Biochemist: The target is an OsmC family peroxiredoxin from Gemella.

Target sequence: MFKAKSSLSEGFEVSAYSTNDNNYKLFFGKEKDGPMDLFTVAFSACILMCAKGYFVRRYNDRSVEIDIELDVDYEKRLCNSKLIVNYPNLSEGDEKGILENIKLRCKVSHFLSDDIEKNYKIVKKEEV

Starting minibinder: GIEDMSPNELIFRAADLLRQLPGAAEAAEDYDDYDFEAEEDVEAPSAEELLYIIGTLREEVEQGEGSSDPKDKAMIANARRYIRRLEAYLQ

Backbone model:
Amino acid sequence: MFKAKSSLSEGFEVSAYSTNDNNYKLFFGKEKDGPMDLFTVAFSACILMCAKGYFVRRYNDRSVEIDIELDVDYEKRLCNSKLIVNYPNLSEGDEKGILENIKLRCKVSHFLSDDIEKNYKIVKKEEV
Amino acid sequence: GIEDMSPNELIFRAADLLRQLPGAAEAAEDYDDYDFEAEEDVEAPSAEELLYIIGTLREEVEQGEGSSDPKDKAMIANARRYIRRLEAYLQ
Repeated sequence: MFKAKSSLSEGFEVSAYSTNDNNYKLFFGKEKDGPMDLFTVAFSACILMCAKGYFVRRYNDRSVEIDIELDVDYEKRLCNSKLIVNYPNLSEGDEKGILENIKLRCKVSHFLSDDIEKNYKIVKKEEV
Repeated sequence: GIEDMSPNELIFRAADLLRQLPGAAEAAEDYDDYDFEAEEDVEAPSAEELLYIIGTLREEVEQGEGSSDPKDKAMIANARRYIRRLEAYLQ
């Protein structure tokens, strides 16, 4: 069960509290996070955790570094994720396994409408 | 059906079983992993399902045994850990 308590008084700034009493400020307007920004952040975190979960389940490895770039296109009903994985000898089998674990475990993804297209691209981290 | 699951899906099923089944949960000492996936419903397995999963894990070990690749060694070590714990659960 996930709960939130939120309030609004002046304007459209929302003060929201999660079950764990973390405070989030949400706003309508430029240069401040709105509801869709927070959703996108939450979705990216879920995908990251599930991607790491593959390495835990397959290799018992809890130290893999993964970054994500997530684009949520509201009008196109499209979510594009690019996962940048820092893991030696990452194979196509690993990429498939990461995707399989994301599809199995990502509760945020499971809560979305079935017509929303979700694409995942997995790349090795480049030394730059 | 279990016969429709990929090798990775079977490994993920093994991880779930070992974290959530009575008597197996003590082997899932990684608290963070348990909380991450705590809301998964885990159906009780048949002995046939457990033996199928164990068999698949043994094939993974045999295919990777002798490799000098650290990734393969990690996979084999983890598969052996799952086999040992699942076999103990069957007892």

Structural biologist: All structures and binding effects discussed here are computed predictions rather than measurements.

Biochemist: The first step edits the binder with E9R+R81N. E9, in helix 1, sits near the target's E100, and R81, in helix 3, grazes the target's N60. What happens?

Structural biologist: The design is more likely to bind, by the model, and becomes the baseline. R9 brushes target E100 and L104, while N81 has no stable contact. Removing the repulsion between two glutamates is a plausible reason, though neither edit is tested alone.

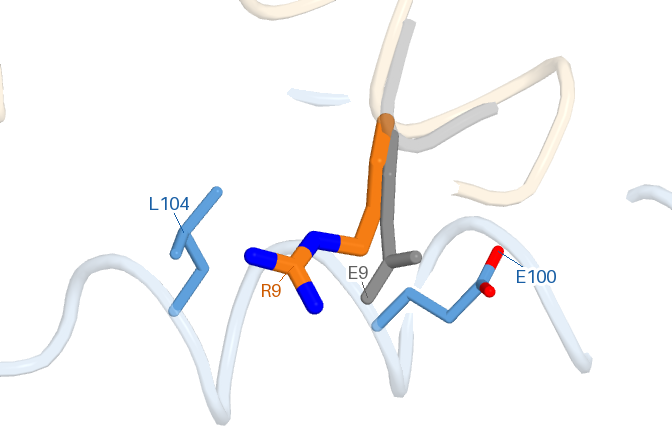
E9R beside target E100 and L104, with the old side chain gray, the new one orange and target residues blue. Each close-up shows one of several predicted models, with close polar atoms joined by dashes; some don't hold up in repeat predictions, and the text doesn't count them.

Biochemist: Next is A79F, in helix 3, where the alanine has no lasting target contact.

Structural biologist: That is predicted to be advantageous, so it joins the baseline. F79 rests against target R58, and several contacts elsewhere shift. An aromatic ring can cover an arginine's long side chain, which alanine is probably too short to reach.

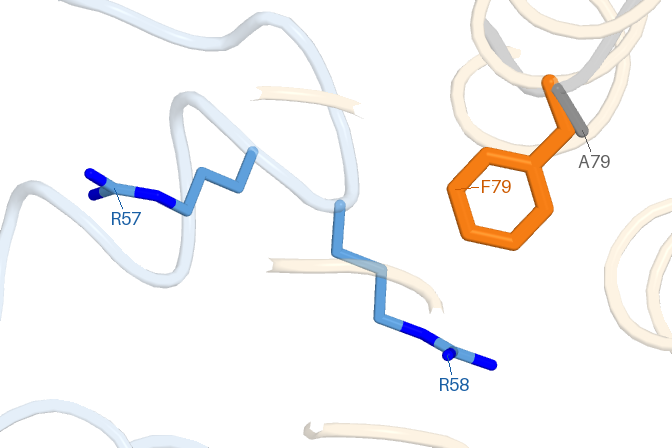
A79F with target R57 and R58.

Biochemist: What about Y34D+D35Y, in the loop after helix 1? Y34 lies against target K52 and R62, and D35 forms a salt bridge with target R57.

Structural biologist: The pair is predicted to be tolerated, with no real gain, so the baseline stays. D34 leaves the target, and Y35 only skims it, around M49 and R105. The contacts don't explain why these losses cost so little.

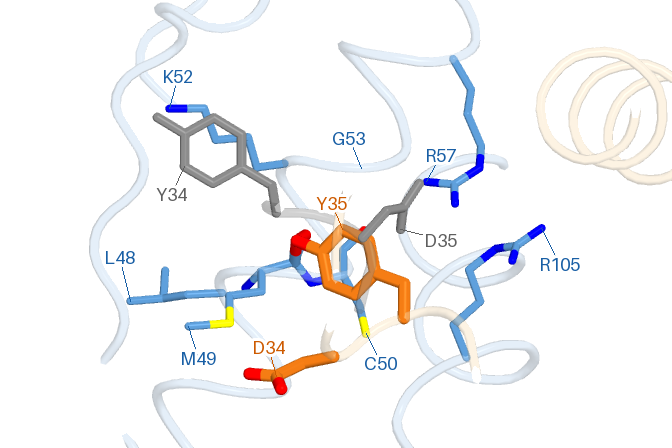
Y34D+D35Y near target M49, K52, R57 and R105.

Biochemist: Now D16L+K71N. D16, in helix 1, pairs with target R57 and R105. K71, in helix 3, lies along target Y59 and Y87, hydrogen-bonds to the N89 backbone and pairs with D94.

Structural biologist: By the model, this variant is less likely to bind, and it is dropped. L16 loses contact. N71 keeps both tyrosines and hydrogen-bonds to target Y87 and the P88 backbone, but no longer pairs with D94. Both edits remove salt bridges, so either could be responsible.

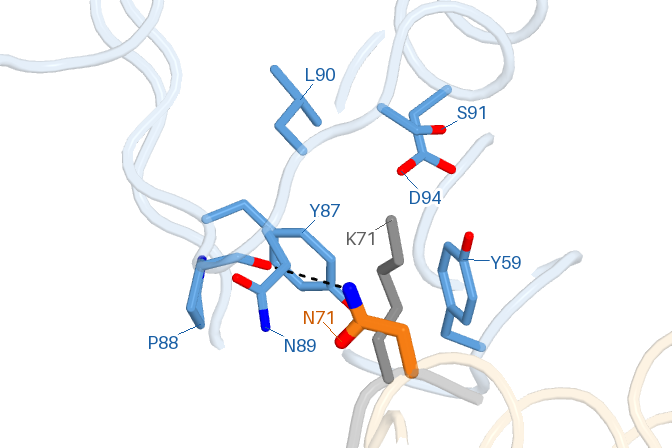
K71N among target Y59, Y87, P88 and D94.

Biochemist: Then F12V+D35I+E60D+Y82D. F12, in helix 1, nestles among target Y54, R57, E100 and N101. D35 pairs with target R57, helix 2's E60 with target R58, and helix 3's Y82 hydrogen-bonds to the R57 backbone.

Structural biologist: The combination is predicted to be severely damaging and is discarded. V12 touches target R57, L104 and R105 instead. D60 keeps its salt bridge, but I35 and D82 make only glancing contacts. Several losses around target R57 may add up.

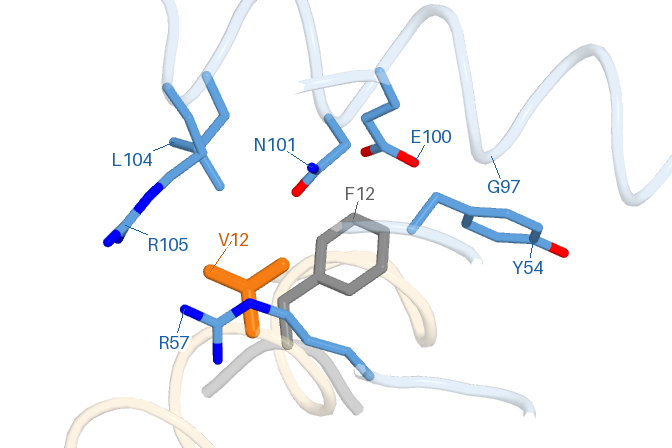
F12V with target Y54, R57, E100, N101, L104 and R105.

Biochemist: And E37D? This loop glutamate forms a salt bridge with target R57 and leans on R105.

Structural biologist: The model finds it about as likely to bind, so we keep E37. D37 preserves both contacts and adds a hydrogen bond to target N101. The shorter acid apparently does the same job.

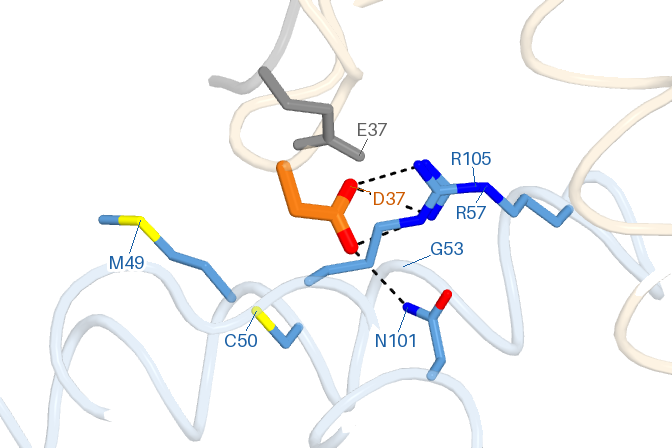
E37D near target R57, N101 and R105, with the old binder laid onto the new pose.

Biochemist: Take E37G+A74M+M75W+F79Y. Besides that glutamate, it changes helix 3, where A74 grazes target Y59, M75 covers R58 and Y59, and F79 rests on R58.

Structural biologist: The predicted effect is damaging, so none is kept. G37 loses contact. M74 reaches target Y59 and D61, W75 keeps the methionine's partners, and Y79 adds a hydrogen bond to R58. However, binder E60 loses target R58 and binder D69 loses target N89, so the extra bulk may be displacing other contacts.

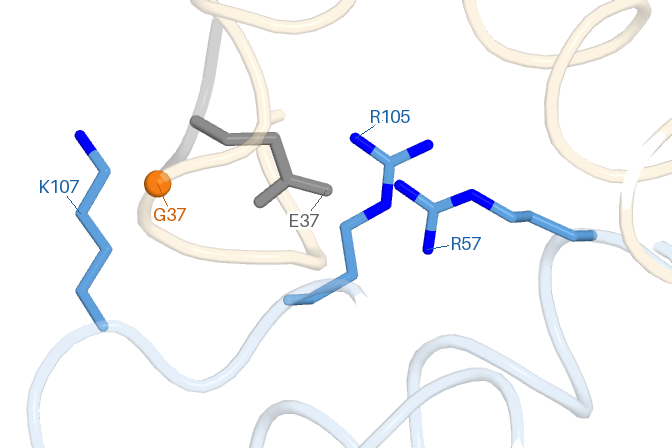
E37G with target R57, R105 and K107.

Biochemist: How does N78D fare? This helix 3 asparagine hydrogen-bonds to the backbone of target R57 and R58 and sits against Y59 and N60.

Structural biologist: It is far less likely to bind, by the model, and is rejected. No reliable bound arrangement emerges. Asparagine's amide can donate hydrogen bonds to backbone carbonyls, whereas aspartate would face them with a negative charge. That probably explains why so small a change matters.

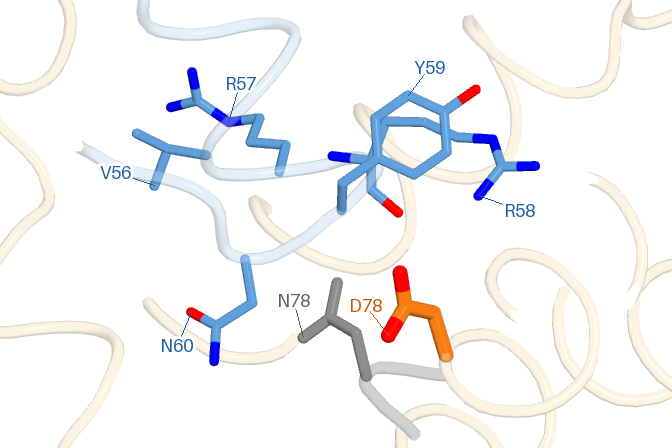
N78D beside target R57, R58, Y59 and N60.

Biochemist: Next, F36Y, in the loop, where the phenylalanine touches target M49.

Structural biologist: It is predicted to be tolerated, leaving the baseline as it is. Y36 holds no stable contact, which suggests that touching M49 from here contributes little.

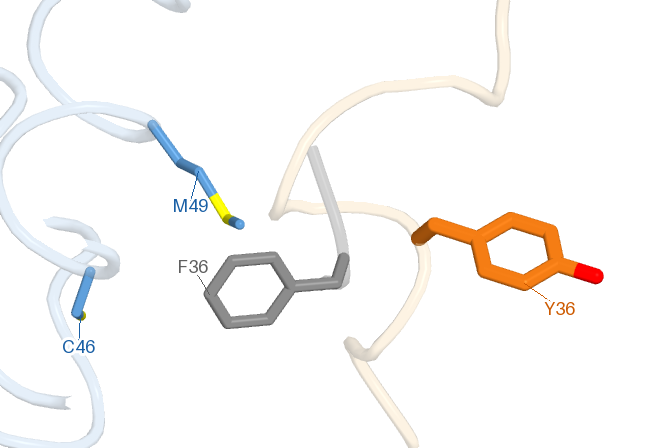
F36Y near target C46 and M49.

Biochemist: What of D4G+N8D+L10I+I11V, in and just before helix 1? N8 hydrogen-bonds to target E100, I11 brushes R57 and R58, and D4 and L10 stay clear of the target.

Structural biologist: Predicted binding hardly changes, and the edits aren't adopted. D8 gains a salt bridge with target R58 but puts a negative charge near E100, and these may cancel. V11 touches as lightly as before, while G4 and I10 remain clear.

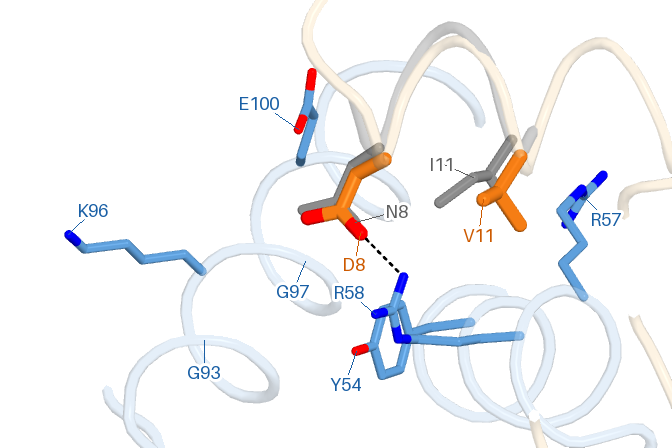
N8D+I11V with target R57, R58 and E100.

Biochemist: Now F12N+D16W+D69T+N78L. F12 sits by target Y54 and N101, D16 pairs with R57 and R105, the loop's D69 hydrogen-bonds to N89, and N78 holds the target's backbone.

Structural biologist: This is predicted to be severely damaging and is set aside. The model cannot place the binder with confidence. Leucine cannot make N78's hydrogen bonds, which fits the N78D result, but the other edits may contribute too.

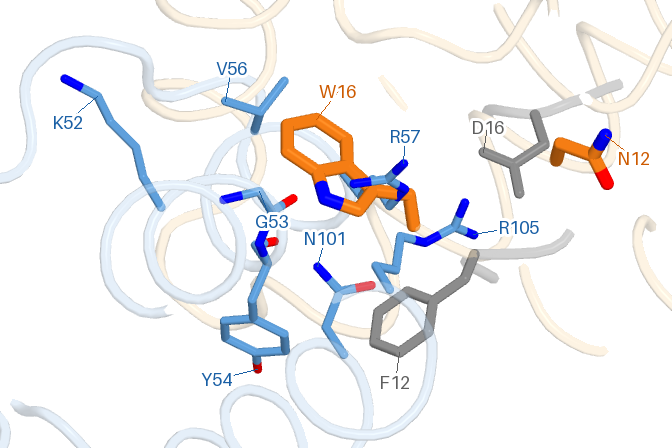
F12N+D16W near target Y54, R57, N101 and R105, with the variant laid onto the earlier design's pose.

Biochemist: How about N8P+R9K+D32G+F36Y? N8 bonds to target E100, R9 now leans on L104, the loop's D32 grazes V56 and R62, and F36 touches M49.

Structural biologist: The model makes this one less likely to bind, so the baseline holds. P8 only brushes target E100, K9 settles against it, and G32 and Y36 have no firm contact. Proline cannot donate the hydrogen bond and may disturb helix 1, but its effect isn't isolated.

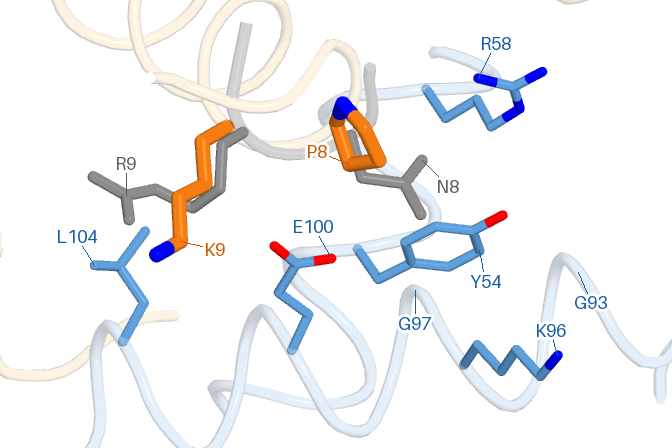
N8P+R9K with target E100 and L104.

Biochemist: Then E29A+D32G+Y34D+N81Y. In the loop, E29 makes a backbone hydrogen bond to target R62, which D32 and Y34 also touch. N81 is off the interface.

Structural biologist: The set is predicted to be tolerated but isn't carried forward. A29, D34 and Y81 have no stable contacts, and G32 skims target R62. Binder E39 gains a salt bridge with target R105, so the loop may compensate by rearranging.

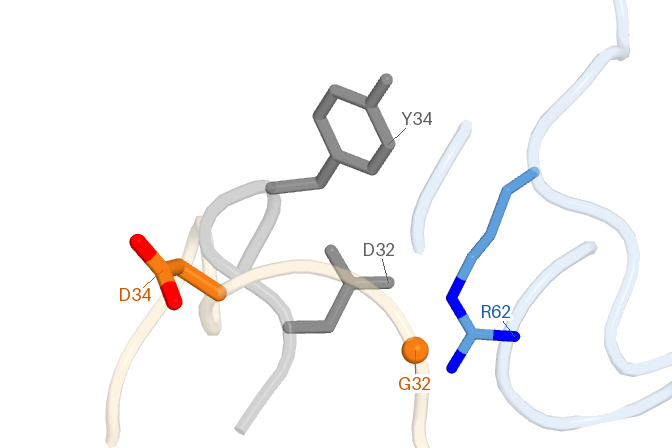
Y34D+D32G near target R62, with the old binder laid onto the new pose.

Biochemist: And F36Y+D41N+A47V+K73Q? Of these, only F36 touches the target, at M49.

Structural biologist: The predicted effect is neutral, and the baseline remains. None of the new residues holds a contact, in keeping with F36Y alone.

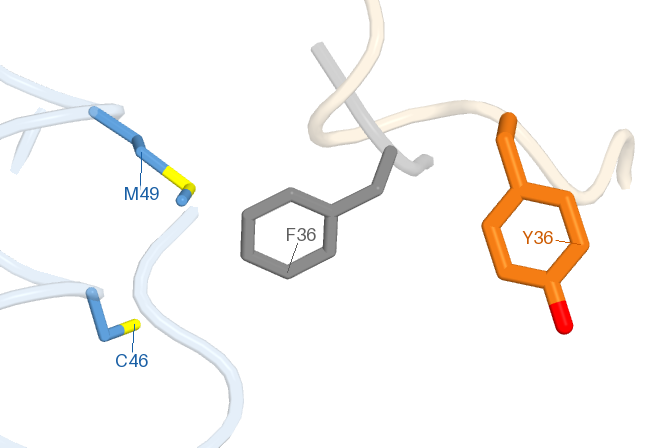
F36Y with target C46 and M49.

Biochemist: What does K71Y do? The lysine lies on target Y59 and Y87, bonds to the N89 backbone and pairs with D94.

Structural biologist: The edit is predicted to be damaging, so K71 stays. Y71 contacts target F55, Y59 and Y87 and hydrogen-bonds to D61, but gives up N89 and D94. As with K71N, the new contacts seem not to replace a long, positively charged side chain.

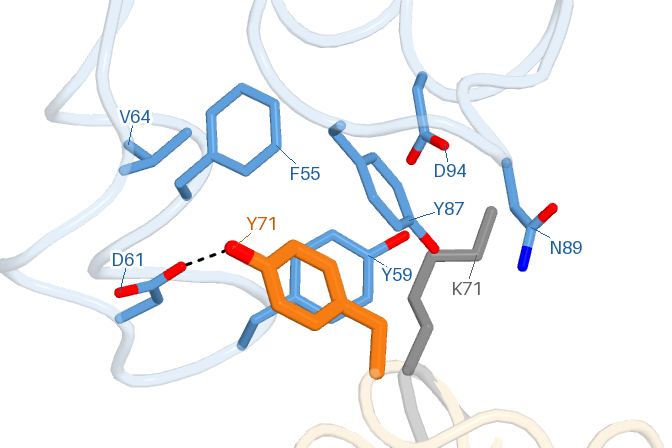
K71Y among target F55, Y59, D61, Y87, N89 and D94.

Biochemist: Next is F12I, replacing the ring that sits among target Y54, R57, E100 and N101.

Structural biologist: It is predicted to be tolerated, and we retain F12. I12 keeps target R57 and N101, and binder I11 moves against R57. A sizeable hydrophobic side chain seems sufficient, so losing the ring is unlikely by itself to explain the earlier steps with F12V and F12N.

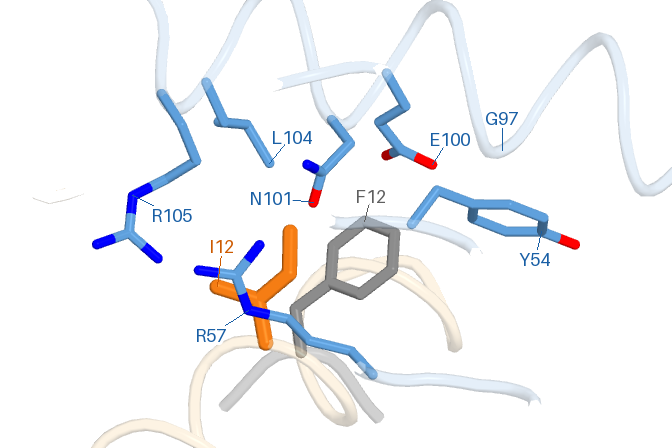
F12I with target Y54, R57, E100 and N101.

Biochemist: Consider Y34G+F36M+E37R+M75I. Y34 touches target K52 and R62, F36 touches M49, E37 engages R57 and R105, and M75 covers R58 and Y59.

Structural biologist: This design is less likely to bind, by the model, and is dropped. I75 keeps its partners, G34 grazes target R105, M36 loses contact, and R37 moves to target F2. The target's arginines may repel R37, though binder D69 also loses target N89.

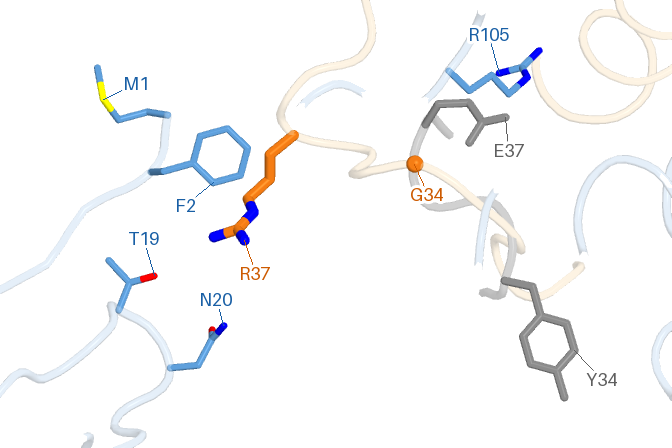
E37R+Y34G near target F2 and R105, with the old binder laid onto the new pose.

Biochemist: And D32Y+E37Q+V42I+A74I? D32 skims target V56 and R62, E37 engages R57 and R105, the loop's V42 has no contact, and A74 grazes Y59.

Structural biologist: Together they are predicted to be advantageous and become the baseline. I74 sits against target Y59, Q37 trades its salt bridge for a hydrogen bond to target K107, and Y32 and I42 make no lasting contact. Binder Y31 and D33 now engage target R62. Better coverage of Y59 or the rearranged loop could explain the gain.

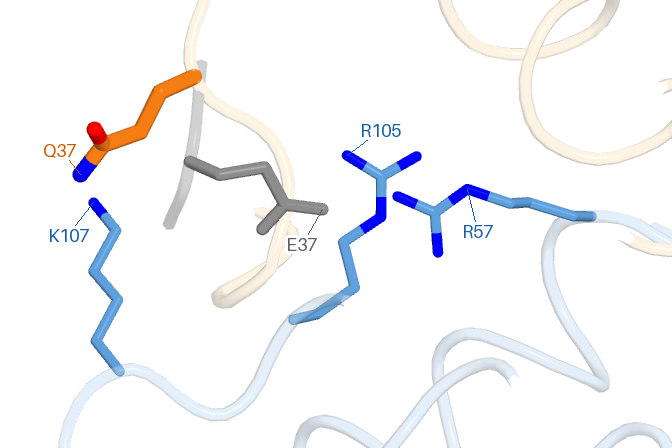
E37Q with target R57, R105 and K107.

Biochemist: Which design comes out best overall?

Structural biologist: That last one, carrying E9R+D32Y+E37Q+V42I+A74I+A79F+R81N. Its interface is confidently modelled, and it is predicted to be far more likely to bind than the starting design.

Final sequence: GIEDMSPNRLIFRAADLLRQLPGAAEAAEDYYDYDFQAEEDIEAPSAEELLYIIGTLREEVEQGEGSSDPKDKIMIANFRNYIRRLEAYLQ

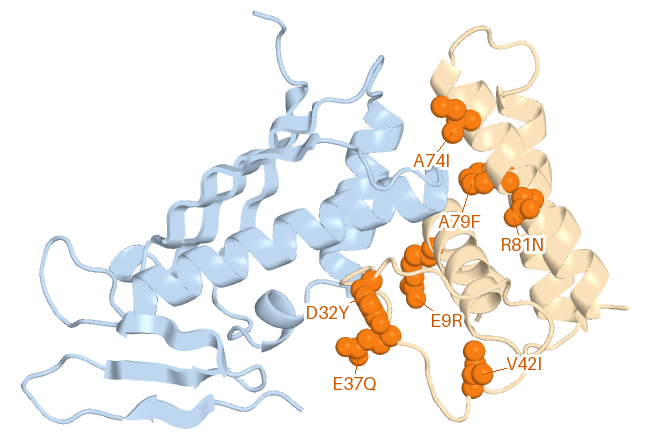
The whole final complex, with the target pale blue, the binder pale orange and side chains that differ from the start as orange spheres.

Biochemist: So what does this target want from a binder?

Structural biologist: The predictions favor a firm hold on the target's R57 to N60 stretch through helix 3. Single edits support an asparagine at binder position 78 for backbone hydrogen bonds, phenylalanine at 79 against target R58, and lysine at 71 reaching target N89 and D94. Hydrophobic residues at 74 and 75 cover target Y59, though their individual value is untested.

Elsewhere, the predictions favor a sizeable hydrophobic residue at binder position 12. The best design also keeps acids at 16, 35 and 60 facing the target's arginines, while the loop accepts considerable variation. They argue against replacing N78 or K71 and, less certainly, against an acid at 9 near target E100, proline at 8, or glycine or arginine at 37.